# Antibody Fv substitutions against a bacterial carrier domain

An aspartate sits midway along one helix of the target, a bacterial carrier domain-containing protein, with leucine and valine side chains to one side and glutamates to the other. An antibody Fv was modelled against this surface. All structures and binding effects described here were computed, not measured.

Target: MKIKLLDAIREIRPDLEFDGSVDFALHGVLDSLDIVLLVDEIEATLGIEIEVSQINPDVFSSFVTLLAYLNESSQR

Starting Fv: VH: EVQLVESGGGLVQPGGSLRLSCAASGFTLNSRRMTWVRQAPGKGLEWVSVILALDVTNYADSVKGRFTISRHNSKNTLFLQMNSLRAEDTAVYYCARRPKGSRGLVWGQGTTVTVSS VL: DIQMTQSPSSLSASVGDRVTITCRASQSIGRGLNWYQQKPGKAPKLLIFAASSLQTGAPSRFSGSGSGTDFTLTISSLQPEDFATYYCQQDDPYGRYTFGQGTKLEIK

Here is the predicted structure of the unmutated complex.
């Protein structure tokens, strides 16, 4: 999951540099259009649909918060 | 089973309007990317419009300002409102979606729009 | 906008032939390239996505290759049901897709 999420973020923002740090901020780094595109990329590459109510600043706060949400969603 | 069924096509005079519908079943539209593509008789495929998450939209230059893509999630239906129709808008109109885990498009069977005096 | 150019625009081939169709993008699109088959009066059908991934239910005789600007669809042994028009499509992150002009594959 982690590597696939990093790849999805890189597809949307290839200018961002990250190399497997434990966590990094998404809020204030990704703008609203980036989030829209990332939601689509996650569905296309990971097969996970994000509920409209979960497209919010809490879920998309950081890499770890998003990864945790996706891991929980994939288990159900 | 996932299905997309287009409707609302027909014969209309130049300057007229039509609203196309695309009924989805077997999945929910939710925030999914949804697309309209058209094909004029004997011609290739032409992208028309897309609606993204949070209802962010894009349009081909040839239809911008005349066509409006929208969706109604409670009806699980995608729409294309077409105004100020021209002869060059004559085509089969397809709606399409991305299947899970795929970047490609899966298409409905299309609905035919004919713009003629 | 990214322009997609297919070649050839048409070709004739016999059952059993190996067929190759090419698609070129006006700028690099990575591996964001899809292939569709369309028969007369029918909707396009997805064959290949992400340049080389075979769509579920598509025959294994279809394969895709390439990245960047140059892409190829190959049919390893042509079957009677493969006579159709083939389109490439760039997969834009913003959903502003462009299609190649199509390649009509006819029986010789």
């Amino acid at each position: 999951m982690k590597i696939k999420l990093l790849d999805a973020i890189r597809e949307i923002r290839p200018d961002l540099e990250f190399d497997g740090s434990v966590d990094f901020a998404l809020h204030g780094v990704l703008d609203s259009l980036d989030i829209v595109l990332l939601v689509d990329e996650i569905e296309a590459t990971l097969g996970i649909e994000i509920e409209v109510s979960q497209i919010n600043p809490d879920v998309f706060s950081s890499f770890v918060t998003l990864l945790a949400y996706l891991n929980e969603s994939s288990q159900r | 089973e996932v299905q997309l069924v287009e409707s609302g096509g027909g014969l209309v005079q130049p300057g007229g309007s039509l609203r196309l519908s695309c009924a989805a079943s077997g999945f929910t539209l939710n925030s999914r990317r949804m697309t309209w593509v058209r094909q004029a008789p004997g011609k290739g495929l032409e992208w028309v419009s897309v609606i993204l998450a949070l209802d962010v939209t894009n349009y081909a230059d040839s239809v911008k300002g005349r066509f409006t893509i929208s969706r109604h999630n409670s009806k699980n239906t995608l729409f294309l409102q077409m105004n100020s129709l021209r002869a060059e808008d004559t085509a089969v109109y397809y709606c399409a979606r991305r299947p899970k885990g795929s970047r490609g498009l899966v298409w409905g069977q299309g609905t035919t729009v004919t713009v003629s005096s | 906008d990214i322009q997609m150019t297919q070649s050839p625009s048409s070709l004739s081939a016999s059952v059993g032939d190996r067929v190759t169709i090419t698609c070129r993008a006006s700028q690099s699109i990575g591996r964001g390239l899809n292939w569709y088959q369309q028969k007369p009066g029918k909707a396009p059908k997805l064959l290949i996505f992400a340049a080389s991934s075979l769509q579920t239910g598509a025959p294994s005789r279809f394969s895709g290759s390439g990245s960047g600007t140059d892409f190829t669809l190959t049919i390893s042994s042509l079957q009677p049901e493969d006579f159709a028009t083939y389109y490439c499509q760039q997969d834009d992150p913003y959903g502003r897709y462009t299609f190649g002009q199509g390649t009509k594959l006819e029986i010789k």

Numbering is sequential along each chain. Binder residues are marked VH or VL, and unmarked residues belong to the target. Each mutant was made from the running best and compared with it.

## 1. VH Ser31 to Arg and VH Ser102 to Met

Following these substitutions, the binder was predicted to bind less tightly. VH Ser31 had grazed Asp40, Val52 and Ile55, and VH Ser102 had shared a backbone hydrogen bond with Ala44. The longer side chains may have been hard to accommodate, but the mutant could not be placed reliably.

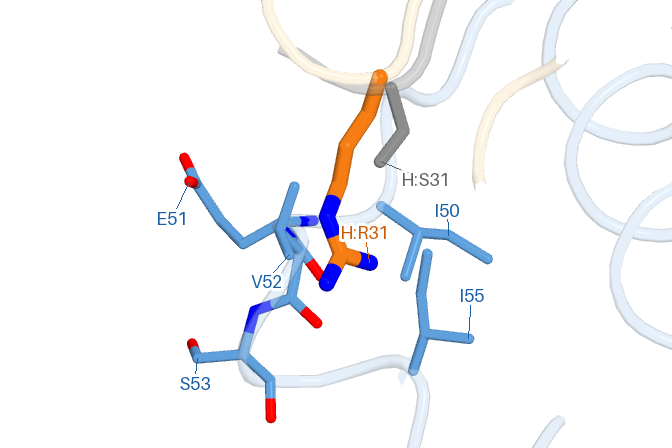
VH Ser31 to Arg, overlaid on the earlier pose near Ile50, Val52 and Ile55, with the old side chain gray, the new one orange and target residues blue. These views use one predicted model apiece and draw its polar contacts as dashes; only those that persist from model to model count as bonds in the text.

## 2. VH Leu52 to Ser, VH Ala53 to Lys and VH Gly101 to Arg

Predicted binding diminished, and the pose was uncertain. VH Leu52 and VH Ala53 had rested against Val36, the latter also against Val39, while VH Gly101 had bonded to the Glu43 backbone. Polar replacements plausibly suited the valines poorly.

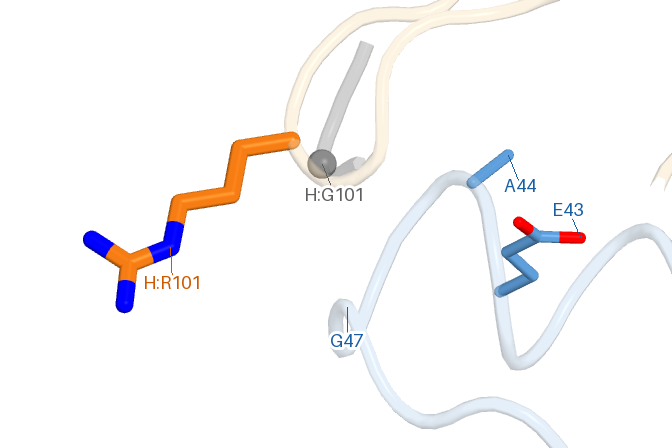
VH Gly101 to Arg, overlaid on the earlier pose near Glu43, Ala44 and Gly47.

## 3. VH Arg103 to Lys and VH Gly104 to Ala

This mutant was predicted to enhance affinity and became the running best. VH Lys103 kept the salt bridge to Glu41, and VH Ala104, like the glycine, made no steady contact. VH Arg98 gained a salt bridge to Asp40, so the pair may have helped indirectly by settling CDR-H3.

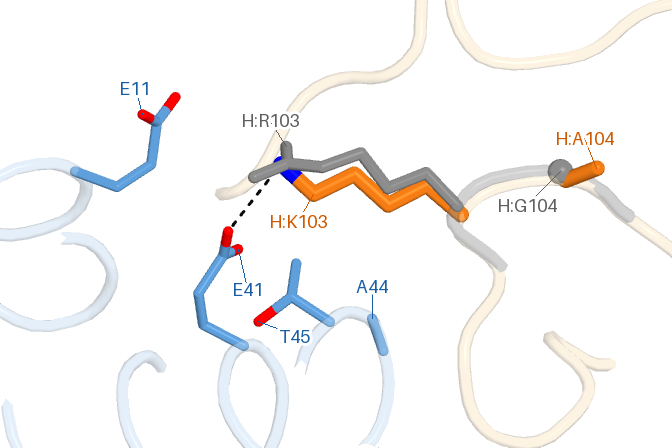
VH Arg103 to Lys and VH Gly104 to Ala, with Glu11, Glu41, Ala44 and Thr45.

## 4. VH Leu52 to Ile and VH Leu54 to Arg

The computed binding worsened greatly. Both CDR-H2 leucines had covered Val36, and VH Leu54 had also reached Ile55. No dependable pose emerged, though placing a charge against these nonpolar residues was a likely cost.

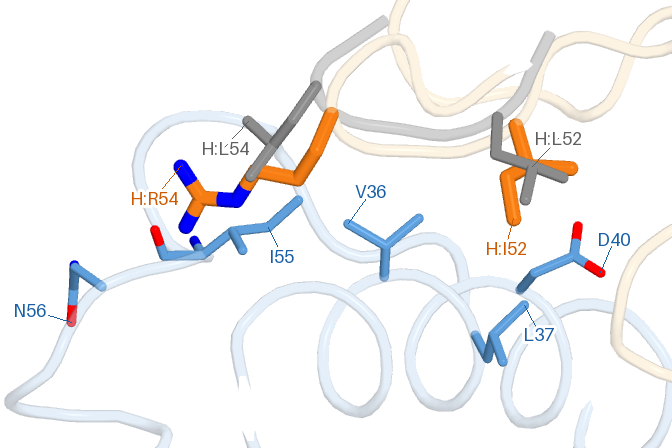
VH Leu54 to Arg and VH Leu52 to Ile, overlaid on the earlier pose near Val36 and Ile55.

## 5. VH Ser31 to Asn, VL Gly30 to Arg and VL Tyr94 to Lys

These substitutions were expected to leave the binder far better able to bind, and all were carried forward. Where the serine had only brushed Ile50 and Val52, VH Asn31 hydrogen-bonded to the Ile50 backbone and lay against Val52. VL Arg30 formed a new salt bridge with Glu11, while VL Lys94 gave up most of the tyrosine's contact with Leu37.

VH Arg32 and VH Arg98 also gained hydrogen bonds to the backbones of Ile50 and Asp40, respectively, and VH Leu54 reached Val52. The added polar pairings probably helped, but no single substitution could be credited.

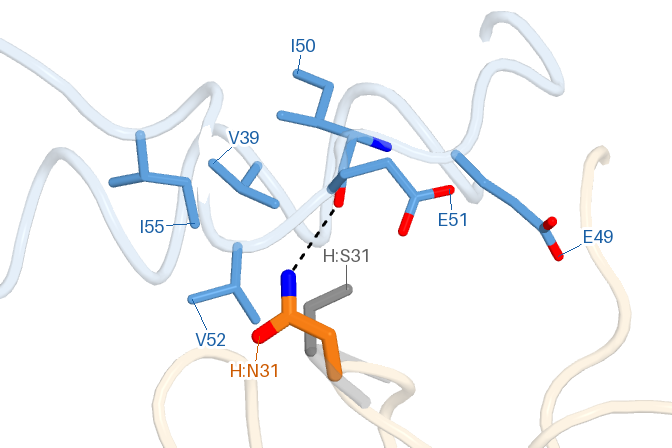
VH Ser31 to Asn, with Glu49, Ile50, Glu51 and Val52.

## 6. VH Arg32 to Tyr and VH Lys103 to Arg

The mutant was predicted to bind far less strongly than the running best, with no clear pose. VH Arg32 had paired with Glu43 and Glu49 and bonded to the Ile50 backbone. Neutral tyrosine cannot form salt bridges, making it a likelier cause than arginine at VH 103, which had previously paired with Glu41.

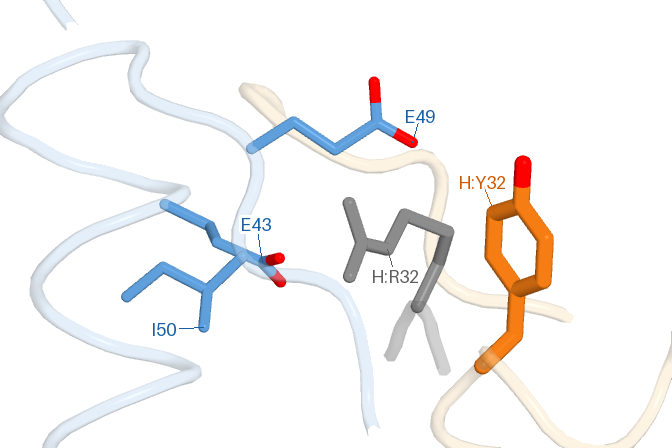
VH Arg32 to Tyr, with Glu43, Glu49 and Ile50.

## 7. VH Asn31 to Lys, VH Arg98 to Lys and VL Pro93 to Lys

With these lysines, the binder was expected to bind much less tightly and could not be positioned with confidence. VH Asn31 had engaged Ile50 and Val52, VH Arg98 had held Asp40 and Ala44, and VL Pro93 had skimmed Glu11, Ile12 and Leu37. Extra positive charge apparently did not suffice, even on an acidic target.

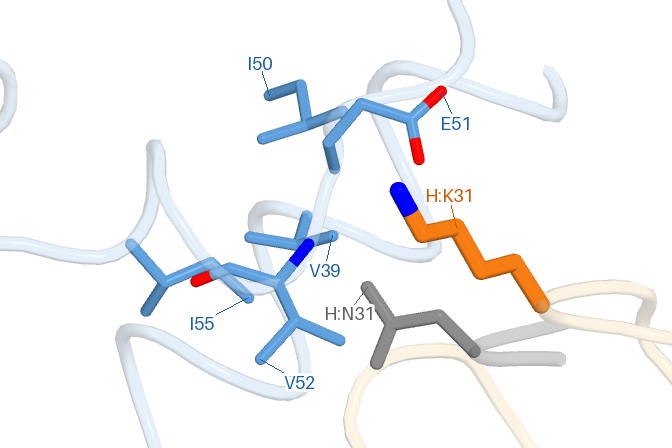
VH Asn31 to Lys, overlaid on the earlier pose near Ile50, Glu51 and Val52.

## 8. VH Arg33 to His, VH Arg98 to Asn and VH Lys100 to Arg

Modelled binding diminished sharply, leaving the pose unresolved. VH Lys100 had lain along Gly47 and Glu49, and both replaced arginines had formed salt bridges with Asp40. Asparagine and mostly neutral histidine presumably left that aspartate without a charged partner.

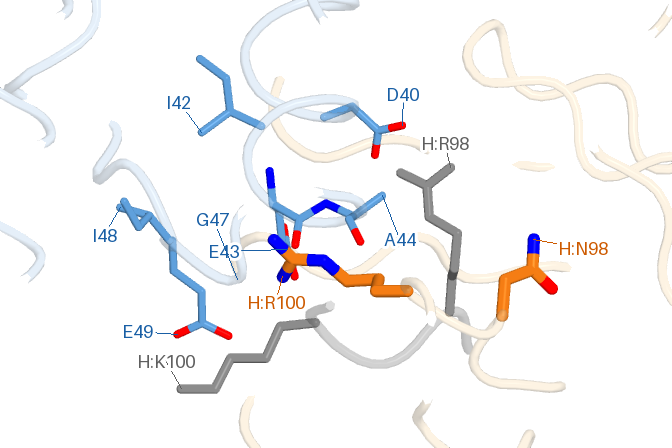
VH Lys100 to Arg and VH Arg98 to Asn, overlaid on the earlier pose near Asp40, Ala44 and Glu49.

## 9. VH Gly101 to Gln and VL Lys94 to Trp

This pair was predicted to lower affinity substantially. VH Gln101 kept the backbone bond to Glu43 and added contact with Leu46 and Gly47. VL Trp94 covered Leu33 and Leu37, going beyond the lysine's light touch on Leu37. VH Arg32 lost its bond to Ile50, but the contacts did not readily explain so large a decline.

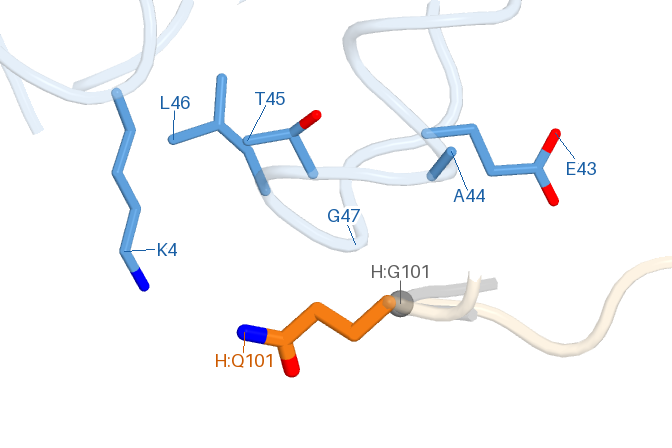
VH Gly101 to Gln, with Glu43, Leu46 and Gly47.

## 10. VH Asn58 to Phe and VL Pro93 to Gly

The computed binding improved, and this mutant became the running best. VH Asn58 had made no steady contact, whereas VH Phe58 settled against Leu33. VL Gly93 stayed marginal, brushing Ile12 and Leu37 but no longer Glu11. The ring's extension of the hydrophobic interface was a plausible, though not isolated, cause.

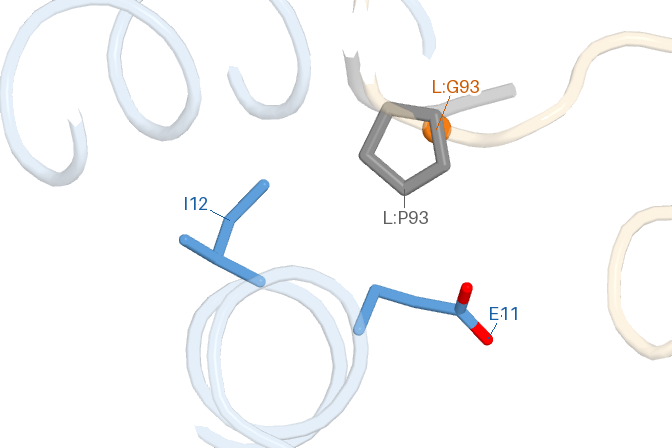
VL Pro93 to Gly, with Glu11 and Ile12.

## 11. VH Val56 to Leu and VH Arg98 to Lys

These substitutions were expected to leave the binder much less able to bind. VH Leu56 added Leu33 to its Val36 contact, and VH Lys98 kept the Asp40 salt bridge but lost Ala44. Contacts of VH Arg32 with Glu51, VH Ala53 with Val39 and VH Leu54 with Val52 also disappeared. Conserving charge and hydrophobicity seemingly did not conserve the fit.

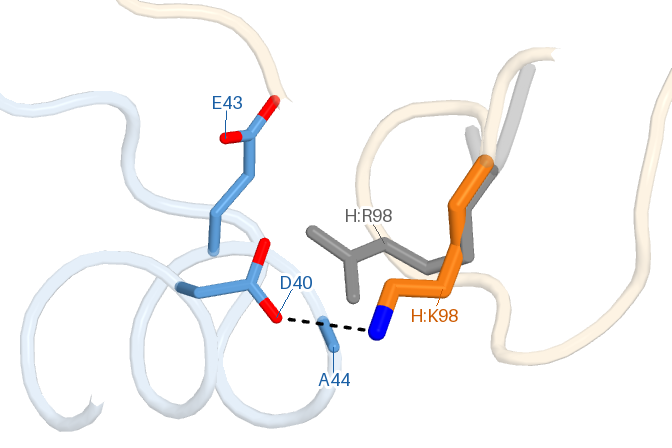
VH Arg98 to Lys, with Asp40, Glu43 and Ala44.

## 12. VH Asn30 to Thr and VH Arg98 to Asp

The mutant was modelled as binding far less strongly than the running best. VH 30 remained at the fringe of Val52, but VH Asp98 lost both Asp40 and Ala44, probably through repulsion between the aspartates. The pose shifted, and despite some new contacts, VH Asn31 released Ile50 and VH Arg32 released Glu43.

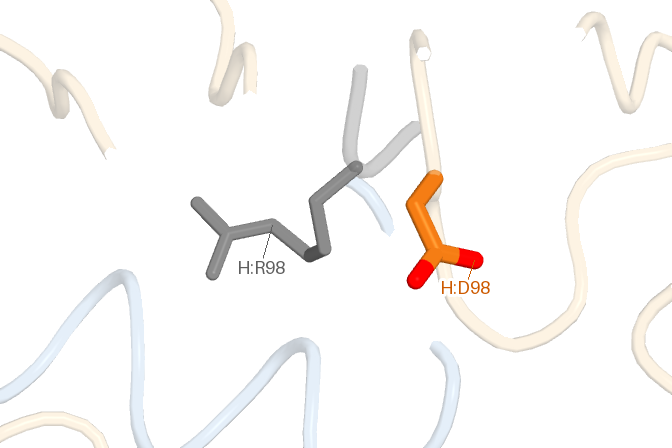
VH Arg98 to Asp, with the old binder overlaid on the new pose and no target residue near enough to draw.

## 13. VH Arg32 to Ser and VH Val56 to Ile

Following these substitutions, weaker binding was predicted. VH Ser32 offered a hydrogen bond to Glu43 in place of the arginine's bonds to Glu43, Glu49, Glu51 and the Ile50 backbone. VH Ile56 retained Val36. VH Asn30 and VH Lys100 formed new bonds with Glu49, perhaps cushioning the loss.

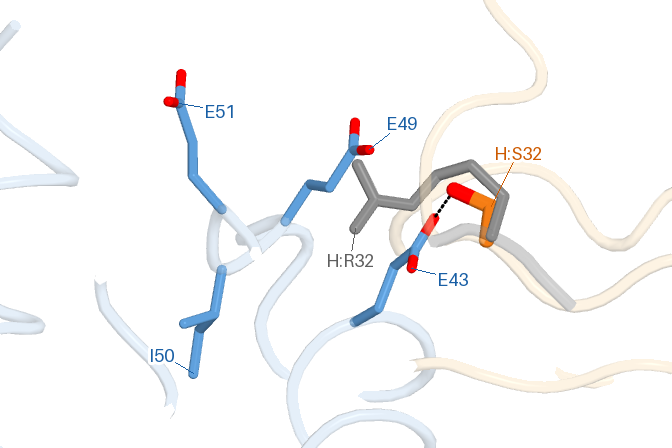
VH Arg32 to Ser, with Glu43, Glu49, Ile50 and Glu51.

## 14. VH Asn31 to Tyr, VH Arg32 to Tyr and VH Ala53 to Phe

Predicted binding fell steeply. VH Tyr31 kept Val52 but lost the Ile50 bond, and VH Tyr32 made no steady contact. VH Phe53 spread from Val39 to Val36 and Ile55, while the pose shifted and VH Leu54 left Val52 and Ile55. The added bulk apparently could not replace the polar network.

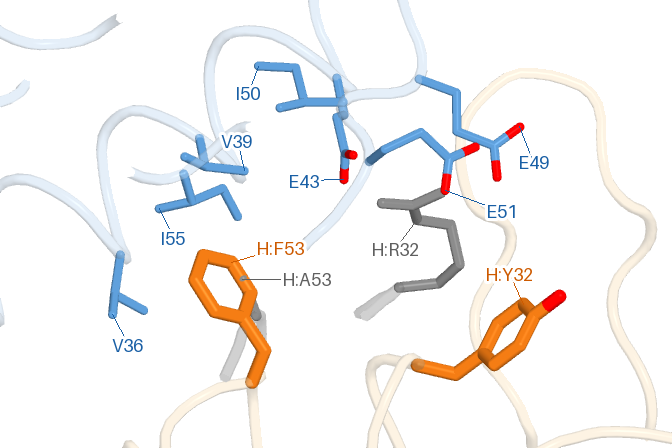
VH Arg32 to Tyr and VH Ala53 to Phe, with Val36, Val39, Glu43, Glu49 and Ile55.

## 15. VH Val56 to Ile and VH Lys103 to Leu

This pair was computed to lower affinity greatly. VH Ile56 again kept Val36, but VH Leu103 forfeited the Glu41 salt bridge and only grazed Ala44 and Thr45. VH Arg32 lost Ile50 and Glu51, and VH Ala53 lost Val39. The missing charge was a likely contributor, although the isoleucine could not be excluded.

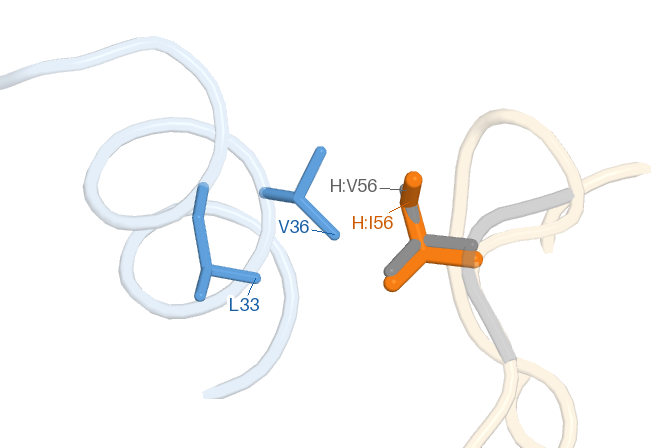
VH Val56 to Ile, with Leu33 and Val36.

## 16. VH Lys100 to Glu, VH Lys103 to Arg and VL Lys94 to His

The predicted binding worsened. VH Arg103 maintained the Glu41 salt bridge, and VL His94 stayed loosely beside Leu37. VH Glu100 withdrew from Glu49 and only skimmed Glu43 and Gly47, consistent with charge repulsion. VH Arg32 also lost its bonds to Ile50 and Glu51.

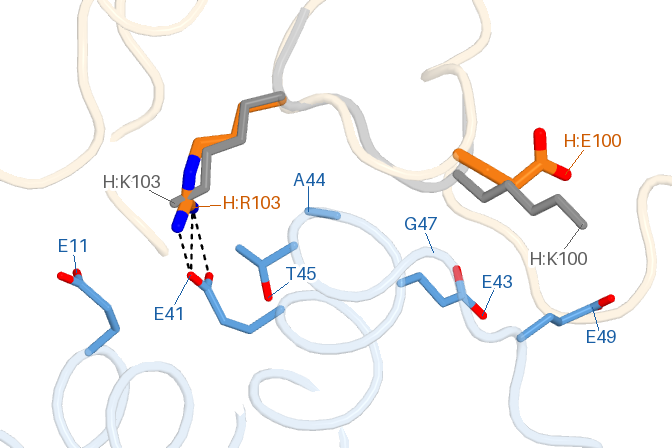
VH Lys100 to Glu and VH Lys103 to Arg, with Glu41, Glu43, Gly47 and Glu49.

## Final design and target preferences

Mutant 10 was the best overall, with a confidently modelled interface and far stronger predicted binding than the start. It carried VH Asn31, Phe58, Lys103 and Ala104, together with VL Arg30, Gly93 and Lys94. In its model, the light-chain salt bridges came from the unchanged VL Arg31, which paired with Glu11 and Glu41.

Final Fv: VH: EVQLVESGGGLVQPGGSLRLSCAASGFTLNNRRMTWVRQAPGKGLEWVSVILALDVTFYADSVKGRFTISRHNSKNTLFLQMNSLRAEDTAVYYCARRPKGSKALVWGQGTTVTVSS VL: DIQMTQSPSSLSASVGDRVTITCRASQSIRRGLNWYQQKPGKAPKLLIFAASSLQTGAPSRFSGSGSGTDFTLTISSLQPEDFATYYCQQDDGKGRYTFGQGTKLEIK

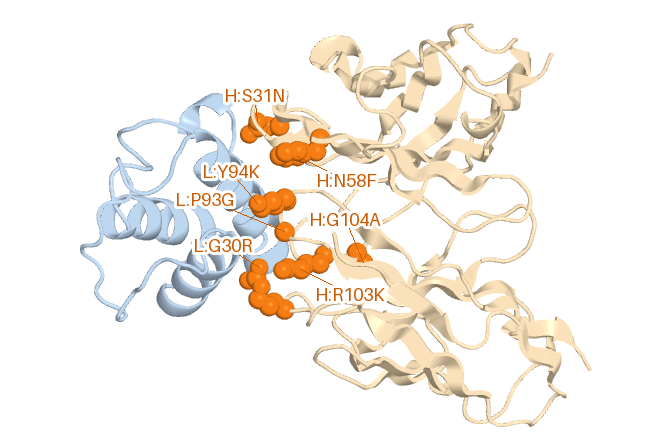
The final complex, with the target pale blue, the binder pale orange and side chains differing from the start shown as orange spheres.

The predictions favored precisely placed positive charges: arginine at VH 32 for Glu43, Glu49 and Glu51, arginines at VH 33 and VH 98 for Asp40, and lysines at VH 103 for Glu41 and VH 100 beside Glu49. They also favored asparagine at VH 31 for the Ile50 backbone, with small residues at VH 101 and VH 102 bonding to the helix end.

On the nonpolar side, they favored VH Leu52, Ala53, Leu54 and Val56 over Val36, Val39, Val52 and Ile55, extended by VH Phe58 at Leu33. Since substitutions always came in groups, these preferences remain inferences. The predictions argued against charges in the CDR-H2 hydrophobic patch, acidic residues at VH 98 or VH 100, bulky residues at VH 31, and any tested replacement of VH Arg32 or VH Arg98.